The target is a DUF7848 domain-containing protein from Streptomyces, possibly just one domain of it: MTSEQPATYRLECVHEDVSGPCWARSPRVSDPRALDVWAAKHARETCGAHVRFDELVRRPRTIRAPKA

The starting binder is an antibody Fv: VH: QVQLVQSGAEVKKPGSSVKVSCKASGYISSTYPTHWVRQAPGQGLEWMGEIAPFMDAADYNQRFKGRVTITADESTSTAYMELSSLRSEDTAVYYCARWEFLNGDIGTIWGQGTLVTVSS VL: DIVMTQTPLSLSVTPGQPASISCRSSQSLGYSGSGRSFHWYLQKPGQSPQLLIYEAKNRLSGVPDRFSGSGSGTDFTLKISRVEAEDVGVYYCMQDSFDSETFGQGTKLEIK

Here is the predicted structure of the unmutated complex.
């Protein structure tokens, strides 16, 4: 069996207002706890207005092909 | 309004390195990454990588892995891209860019570009 | 390794006539193929690239309504209902899905 790559995580700000979506994106990280720091920074920079995020996760999986 | 100002054009020999700087002229959000994109003469755009300066986290196009180092200095609002082991096919205009929310609207800010010429 | 393939690579259009540019991704973009990670850029002569349409169909503020984007999954289209002289330049599709960012080869739009 091949080893699987670790999961990676990213946040995307989903704030929208009359001018459109924010769409700020964190970097991809291996430790999702780092995203809390990014989200807090983003909220501070927007004076508390941007506090809703989608968490995007990529978790590779490999299966063996079923036998007939 | 914020501008991204890049360092000047450079002429380099094959095998050497180049380091291009990208300085923001005002406040920038550290929660948007700075991207590096290059364009060879008469060719299209090629994404090289990005950095989140607040988290000191860089991500690279696999085509450049091992030759590109992207760094940032948040205290000076400056990002850097260093490309090593230069080849003639690395001759290109190198851009920094940011995708960010400006005055309540999504937008992009691009540097003016830095021509790097690699010739023997 | 998502490849973005544009067609045509060059387009010469009489002013006032429509133009259409296609972009196909080598795999579906995003979970549903919704176009959330698909964008169009314009590079006018002598300028840096600039965002034109984000999330497949949304015009950036200040972009004329003669520009429209559509598509999902792997097939995306940019249309200009009536081409004007200021529309000349190279149009790039771009994807910025979770794993990577890649541009199409570009489509050069010229006025006849």
């Amino acid at each position: 069996m091949t080893s699987e790559q670790p999961a990676t995580y990213r946040l995307e700000c989903v704030h929208e207002d009359v001018s459109g979506p924010c769409w700020a994106r964190s970097p991809r990280v291996s430790d999702p706890r780092a995203l809390d720091v990014w989200a807090a920074k983003h909220a501070r920079e927007t004076c508390g207005a941007h506090v809703r995020f989608d968490e995007l996760v990529r978790r590779p999986r490999t299966i063996r092909a079923p036998k007939a | 309004q914020v501008q991204l100002v890049q360092s000047g054009a450079e002429v380099k020999k094959p095998g050497s390195s180049v380091k291009v700087s990208c300085k923001a002229s005002g406040y920038i959000s550290s929660t948007y990454p700075t991207h590096w994109v290059r364009q060879a003469p008469g060719q299209g755009l090629e994404w090289m990588g990005e950095i989140a300066p607040f988290m000191d986290a860089a991500d690279y196009n696999q085509r450049f892995k091992g030759r590109v180092t992207i760094t940032a200095d948040e205290s000076t609002s400056t990002a850097y891209m260093e490309l090593s082991s230069l080849r003639s096919e690395d001759t290109a205009v190198y851009y920094c860019a940011r995708w960010e929310f400006l005055n309540g609207d999504i937008g992009t800010i691009w540097g003016q570009g830095t021509l790097v010429t690699v010739s023997s | 390794d998502i490849v973005m393939t544009q067609t045509p690579l060059s387009l010469s259009v009489t002013p006032g006539q429509p133009a259409s540019i296609s972009c196909r991704s080598s795999q579906s973009l995003g979970y549903s193929g919704s176009g959330r990670s698909f964008h169009w850029y314009l590079q006018k002569p002598g300028q840096s690239p600039q965002l034109l349409i984000y999330e497949a169909k949304n015009r950036l503020s200040g972009v004329p309504d003669r520009f429209s984007g559509s598509g999902s999954g792997t097939d995306f289209t940019l249309k200009i209902s009536r081409v004007e002289a200021e529309d000349v330049g190279v149009y790039y599709c771009m994807q910025d899905s979770f794993d990577s960012e890649t541009f199409g080869q570009g489509t050069k739009l010229e006025i006849k």

The site spans a helical face (V37, W38, K41, H42, E45), a loop from S19 to V29, and strands bearing R10, E12, L56 and R58. Target residues carry no prefix. Binder residues take H: or L: for the heavy or light chain and are numbered sequentially along each. Every structure and binding outcome here comes from computation rather than measurement. Each step modifies the best design so far, the incumbent, and is compared with it.

The first step, H:M55V, replaces a CDR-H2 methionine lying against P27, A34 and W38. Adding it should make binding weaker. The variant has no reliable pose, but a short, branched valine probably cannot span loop and helix as methionine does.

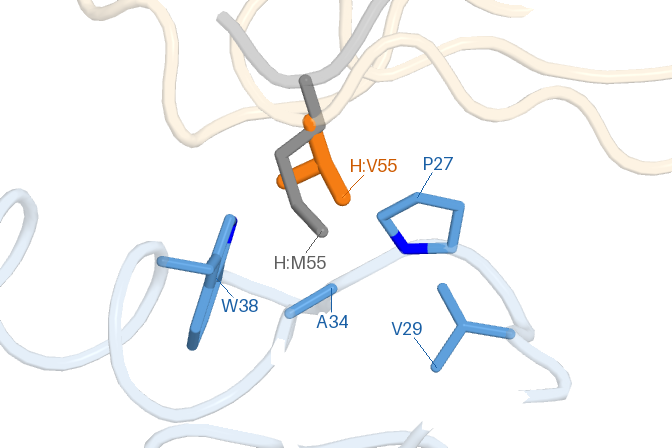
H:M55V beside P27, V29, A34 and W38, with the old side chain gray, the new one orange and target residues blue. Dashes in these pictures mark polar contacts in a single prediction; only those that persist from model to model count as bonds in the text.

In H:S29K+H:T31I+L:S100T, the heavy-chain serine hydrogen-bonds to E45, the threonine bonds to H42 and E45 while nestling against the helix, and the light-chain serine grazes R28. Predicted affinity goes down. The new geometry is uncertain; lost hydroxyl bonds are a plausible cause, though no substitution is tested alone.

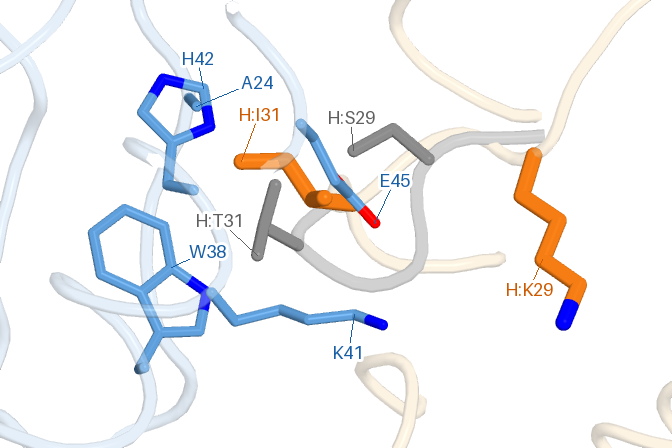
H:T31I and H:S29K, overlaid on the earlier pose, with A24, W38, K41, H42 and E45.

L:D99Y removes a CDR-L3 aspartate that forms a salt bridge with R58 and a backbone hydrogen bond with R28. Set against the incumbent, the variant's computed binding is judged worse. No dependable pose emerges, but these arginines likely prefer a carboxylate to a bulky neutral ring.

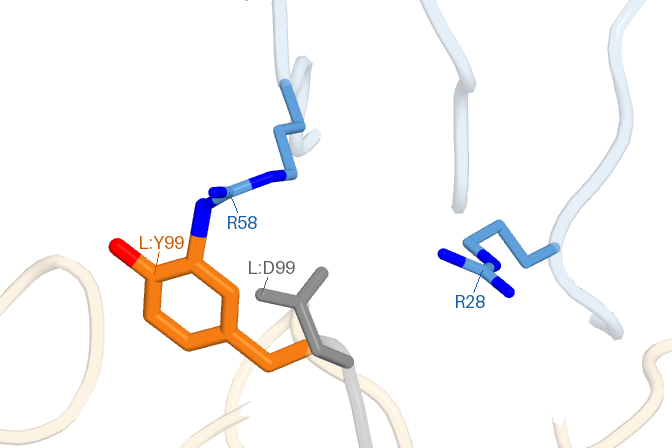
L:D99Y with R28 and R58.

H:P33L changes a CDR-H1 proline that only brushes R25. This binder is predicted to bind far more tightly and becomes the incumbent. Leucine reaches P27, suggesting that it buries more nonpolar surface; removing proline may also free the backbone.

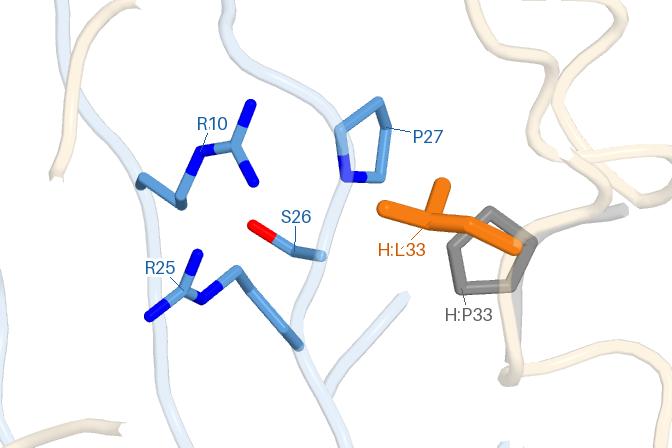
H:P33L with R10, R25, S26 and P27.

L:F98W enlarges a ring seated among T8, Y9, R10, R28, L56, V57 and R58. This form is expected to grip less tightly. Tryptophan keeps those neighbors except T8, and L:D96 gains a salt bridge with R25. The contacts do not clearly explain the loss, although the indole may fit awkwardly.

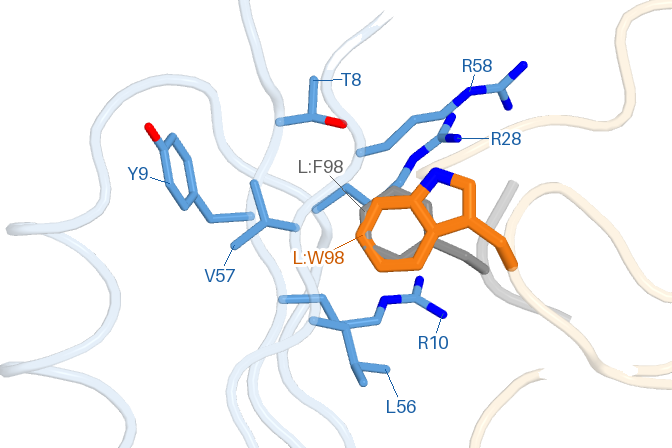
L:F98W among T8, Y9, R10, R28, L56, V57 and R58.

H:L33Y+H:F101Y+L:S34G alters the leucine on P27, a phenylalanine on P21 and C22, and a serine on D54. Once these substitutions are made, the modelled interaction is severely undermined. The variant cannot be placed reliably. Crowding by either tyrosine is one possible cause.

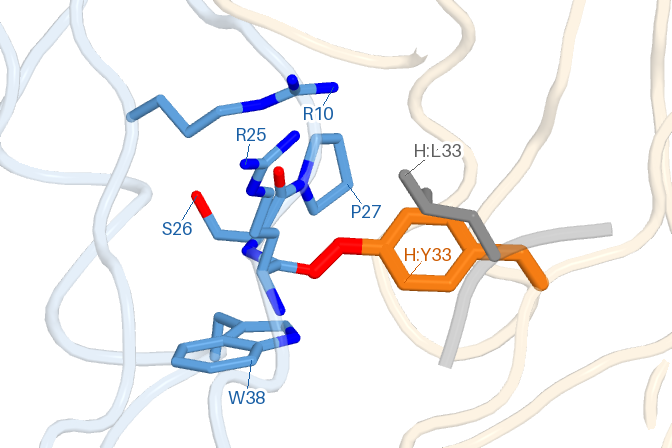
H:L33Y with R10, R25, S26, P27 and W38.

H:S29G+L:S34G+L:D96N replaces a serine bonded to E45, the serine against D54, and an aspartate with a backbone hydrogen bond to R25. Adding these should make binding much weaker. With no trustworthy pose, the lost hydroxyl bond, looser loops and lost charge near R25 all remain candidate explanations.

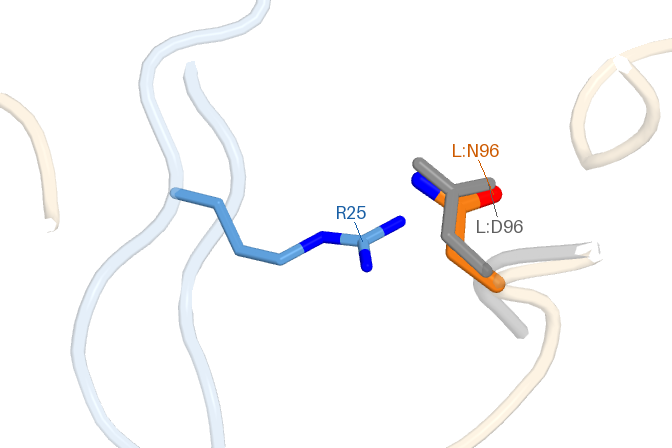
L:D96N, overlaid on the earlier pose, with R25.

In H:F54I+H:I106L+L:R36G, the phenylalanine covers V37, W38 and K41, while the isoleucine and arginine touch W23, the latter close to the like-charged R25. Predicted affinity drops sharply. The new contacts are unresolved, but lost packing around either tryptophan may outweigh any relief of repulsion.

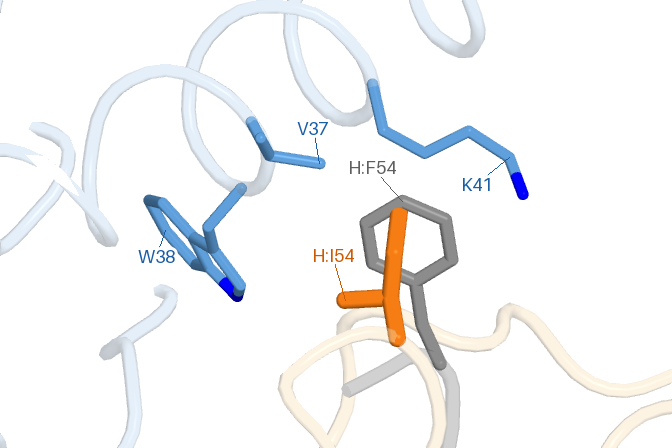
H:F54I with V37, W38 and K41.

H:D105L replaces a CDR-H3 aspartate at the fringe of S19. Compared with the incumbent, its modelled binding is worse. Leucine makes the same glancing contact, so the interface offers no explanation; exposing a hydrophobic group or disturbing the loop might be responsible.

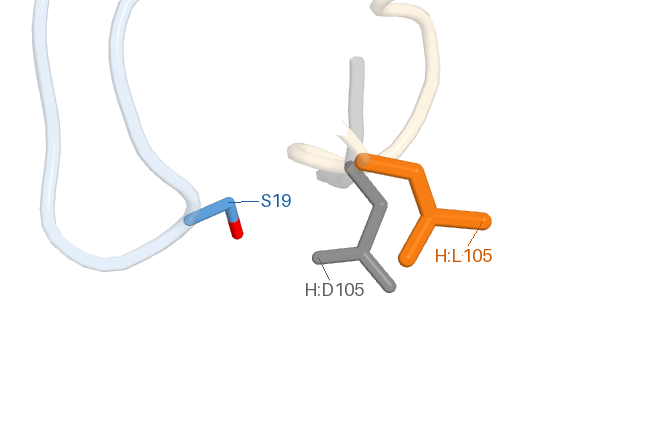
H:D105L with S19.

H:T31Y+H:A52L+L:Y54Q changes the threonine bonded to the helix, an alanine against P27, and a framework tyrosine against W23. This binder is predicted to bind far more loosely. Its placement is uncertain, but larger side chains may not fit where threonine and alanine sit close to the target, and W23 loses an aromatic partner.

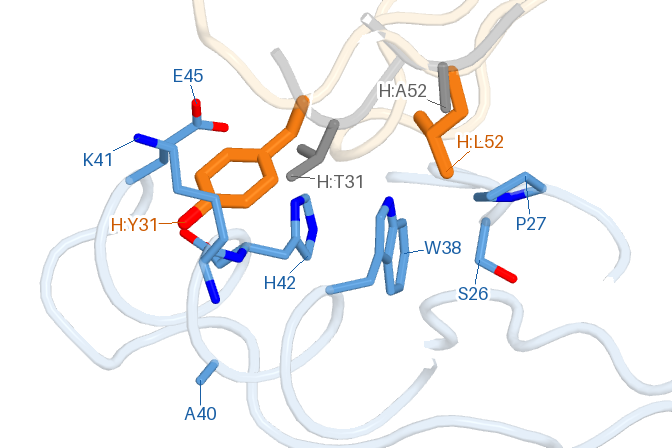
H:T31Y and H:A52L, overlaid on the earlier pose, with S26, P27, W38, A40, K41, H42 and E45.

H:F101N exchanges the CDR-H3 ring on P21 and C22 for an amide. This form is expected to grip about as tightly, and the incumbent stays. Asparagine still touches C22 and hydrogen-bonds to the backbone of S19 and P21, apparently making up for the lost ring.

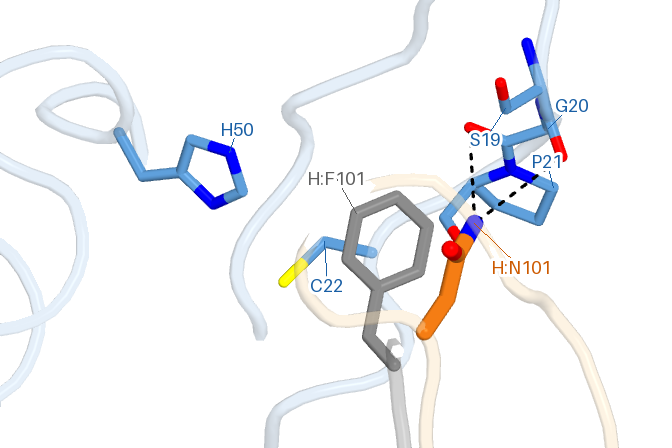
H:F101N with S19, G20, P21, C22 and H50.

H:Y27N+H:T31Y+H:F54Y alters a tyrosine skimming E45, the threonine bonded to W38, H42 and E45, and the ring over V37, W38 and K41. With these in place, the predicted interaction is greatly weakened. No credible pose results. Every variant replacing H:T31 has fared worse, which casts suspicion on that change without isolating it.

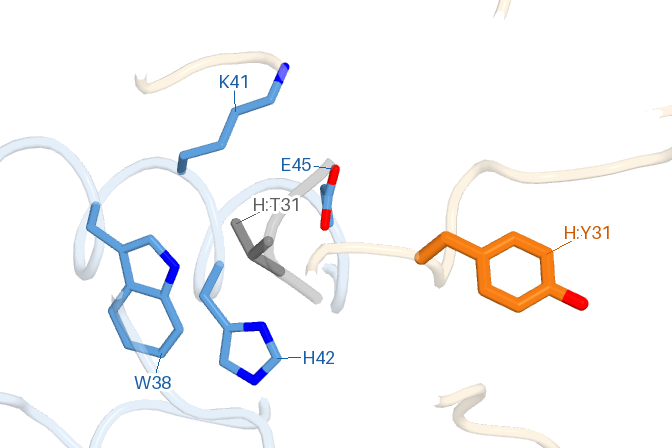
H:T31Y, overlaid on the earlier pose, with W38, K41, H42 and E45.

H:A52S puts a hydroxyl on the alanine against P27. Adding it should make binding tighter, and it is carried forward. Serine keeps that contact and H:F101 gains one with H50, while H:L33 leaves P27 and L:D99 loses a salt bridge with R28. These shifts do not readily explain the gain; a subtle reseating is possible.

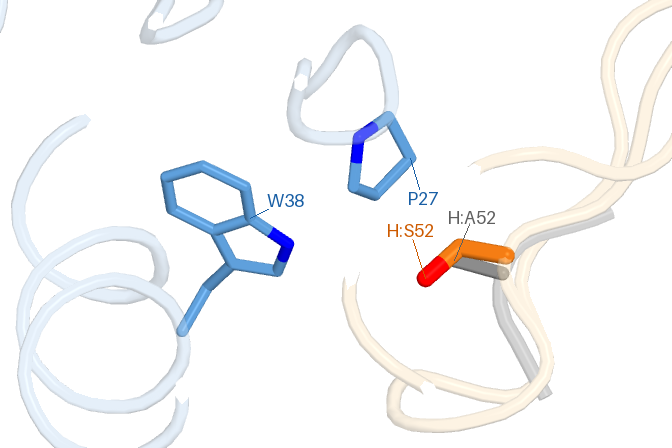
H:A52S with P27 and W38.

H:F101N recurs on this incumbent, where the ring touches D17, P21, C22 and H50. Predicted affinity is essentially flat, and the substitution is not kept. Asparagine bonds to the backbone of G20 and P21, and its own backbone pairs with that of C22. Elsewhere, packing around W23 rearranges, L:D99 regains its bridge to R28, and H:S30 loses a bond to E45. Gains and losses seem to cancel.

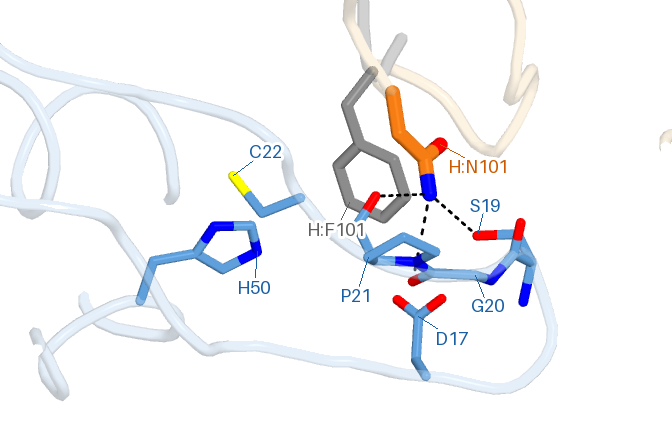
H:F101N with D17, S19, G20, P21, C22 and H50.

H:A57I+H:W99L+H:F101N changes that same ring, an alanine on P27, and a tryptophan that lies against W23 and bonds to the C22 backbone. Weighed against the incumbent, the variant's computed binding is better, and all three substitutions are kept. Isoleucine meets P27, leucine retains W23 without the C22 bond, and asparagine bonds to the P21 backbone. H:I106 picks up W23 and L:D99 bridges to R28, while H:S30 releases E45. Since H:F101N alone is neutral, the benefit probably involves one or both aliphatic substitutions.

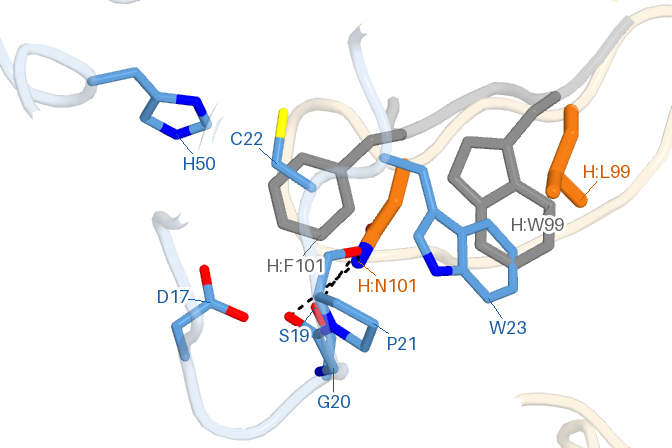
H:F101N and H:W99L with D17, S19, G20, P21, C22, W23 and H50.

H:D59Q neutralizes a CDR-H2 aspartate salt-bridged to R28. This binder is predicted to bind more loosely. Glutamine rests against R28 and hydrogen-bonds to its backbone and to R10, while H:I106 and L:D99 lose packing with W23 and R58, respectively. Neutral hydrogen bonds seem a poor exchange for charge pairing in this basic patch.

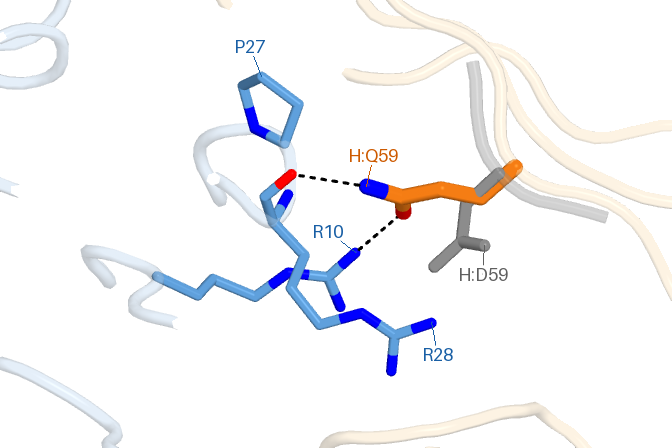
H:D59Q with R10, P27 and R28.

H:L33D+L:R36K+L:F98V replaces the leucine, now against R25, an arginine now paired with E12, and the ring among R10, R28 and L56 to R58. Once these are made, the modelled interaction is badly undermined. Aspartate forms a salt bridge with R10, but lysine scarcely reaches E12, and valine has only L56 and a backbone bond to R28. Contacts along the helix also shift. Lost packing and the broken E12 pair plausibly outweigh the new bridge, though their effects cannot be separated.

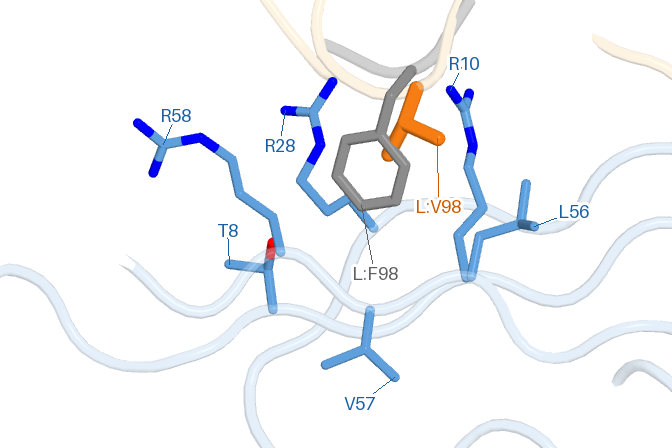
L:F98V with T8, R10, R28, L56, V57 and R58.

The best design overall carries H:P33L+H:A52S+H:A57I+H:W99L+H:F101N. It is predicted to bind far better than the start, with an interface modelled at moderate confidence: VH: QVQLVQSGAEVKKPGSSVKVSCKASGYISSTYLTHWVRQAPGQGLEWMGEISPFMDIADYNQRFKGRVTITADESTSTAYMELSSLRSEDTAVYYCARLENLNGDIGTIWGQGTLVTVSS VL: DIVMTQTPLSLSVTPGQPASISCRSSQSLGYSGSGRSFHWYLQKPGQSPQLLIYEAKNRLSGVPDRFSGSGSGTDFTLKISRVEAEDVGVYYCMQDSFDSETFGQGTKLEIK

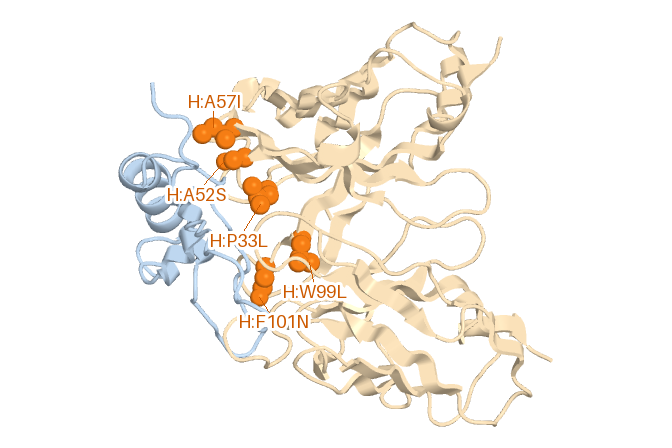
The final complex, with the target pale blue, the binder pale orange and side chains that differ from the start as orange spheres.

Along the target's loop, the predictions favor medium-sized aliphatic side chains. The clearest case is H:L33 near R25 and P27; H:I57 on P27 and H:L99 on W23 are supported only in combination. The small H:S52 is preferred to alanine, while the P21 and C22 edge accepts either the ring of H:F101 or the amide of H:N101.

At the helix, they favor the long side chain of H:M55 and, on evidence from combined substitutions, the ring of H:F54 on W38 and the small hydroxyl residues H:S29 and H:T31 facing E45. At the arginine-rich patch, they favor the carboxylates of H:D59 and L:D99, with L:F98 lying across the strands. The changes to avoid, by these predictions, are neutralizing those acids, shortening H:M55, enlarging L:F98, making the peripheral H:D105 hydrophobic and, less certainly, adding bulk at H:T31.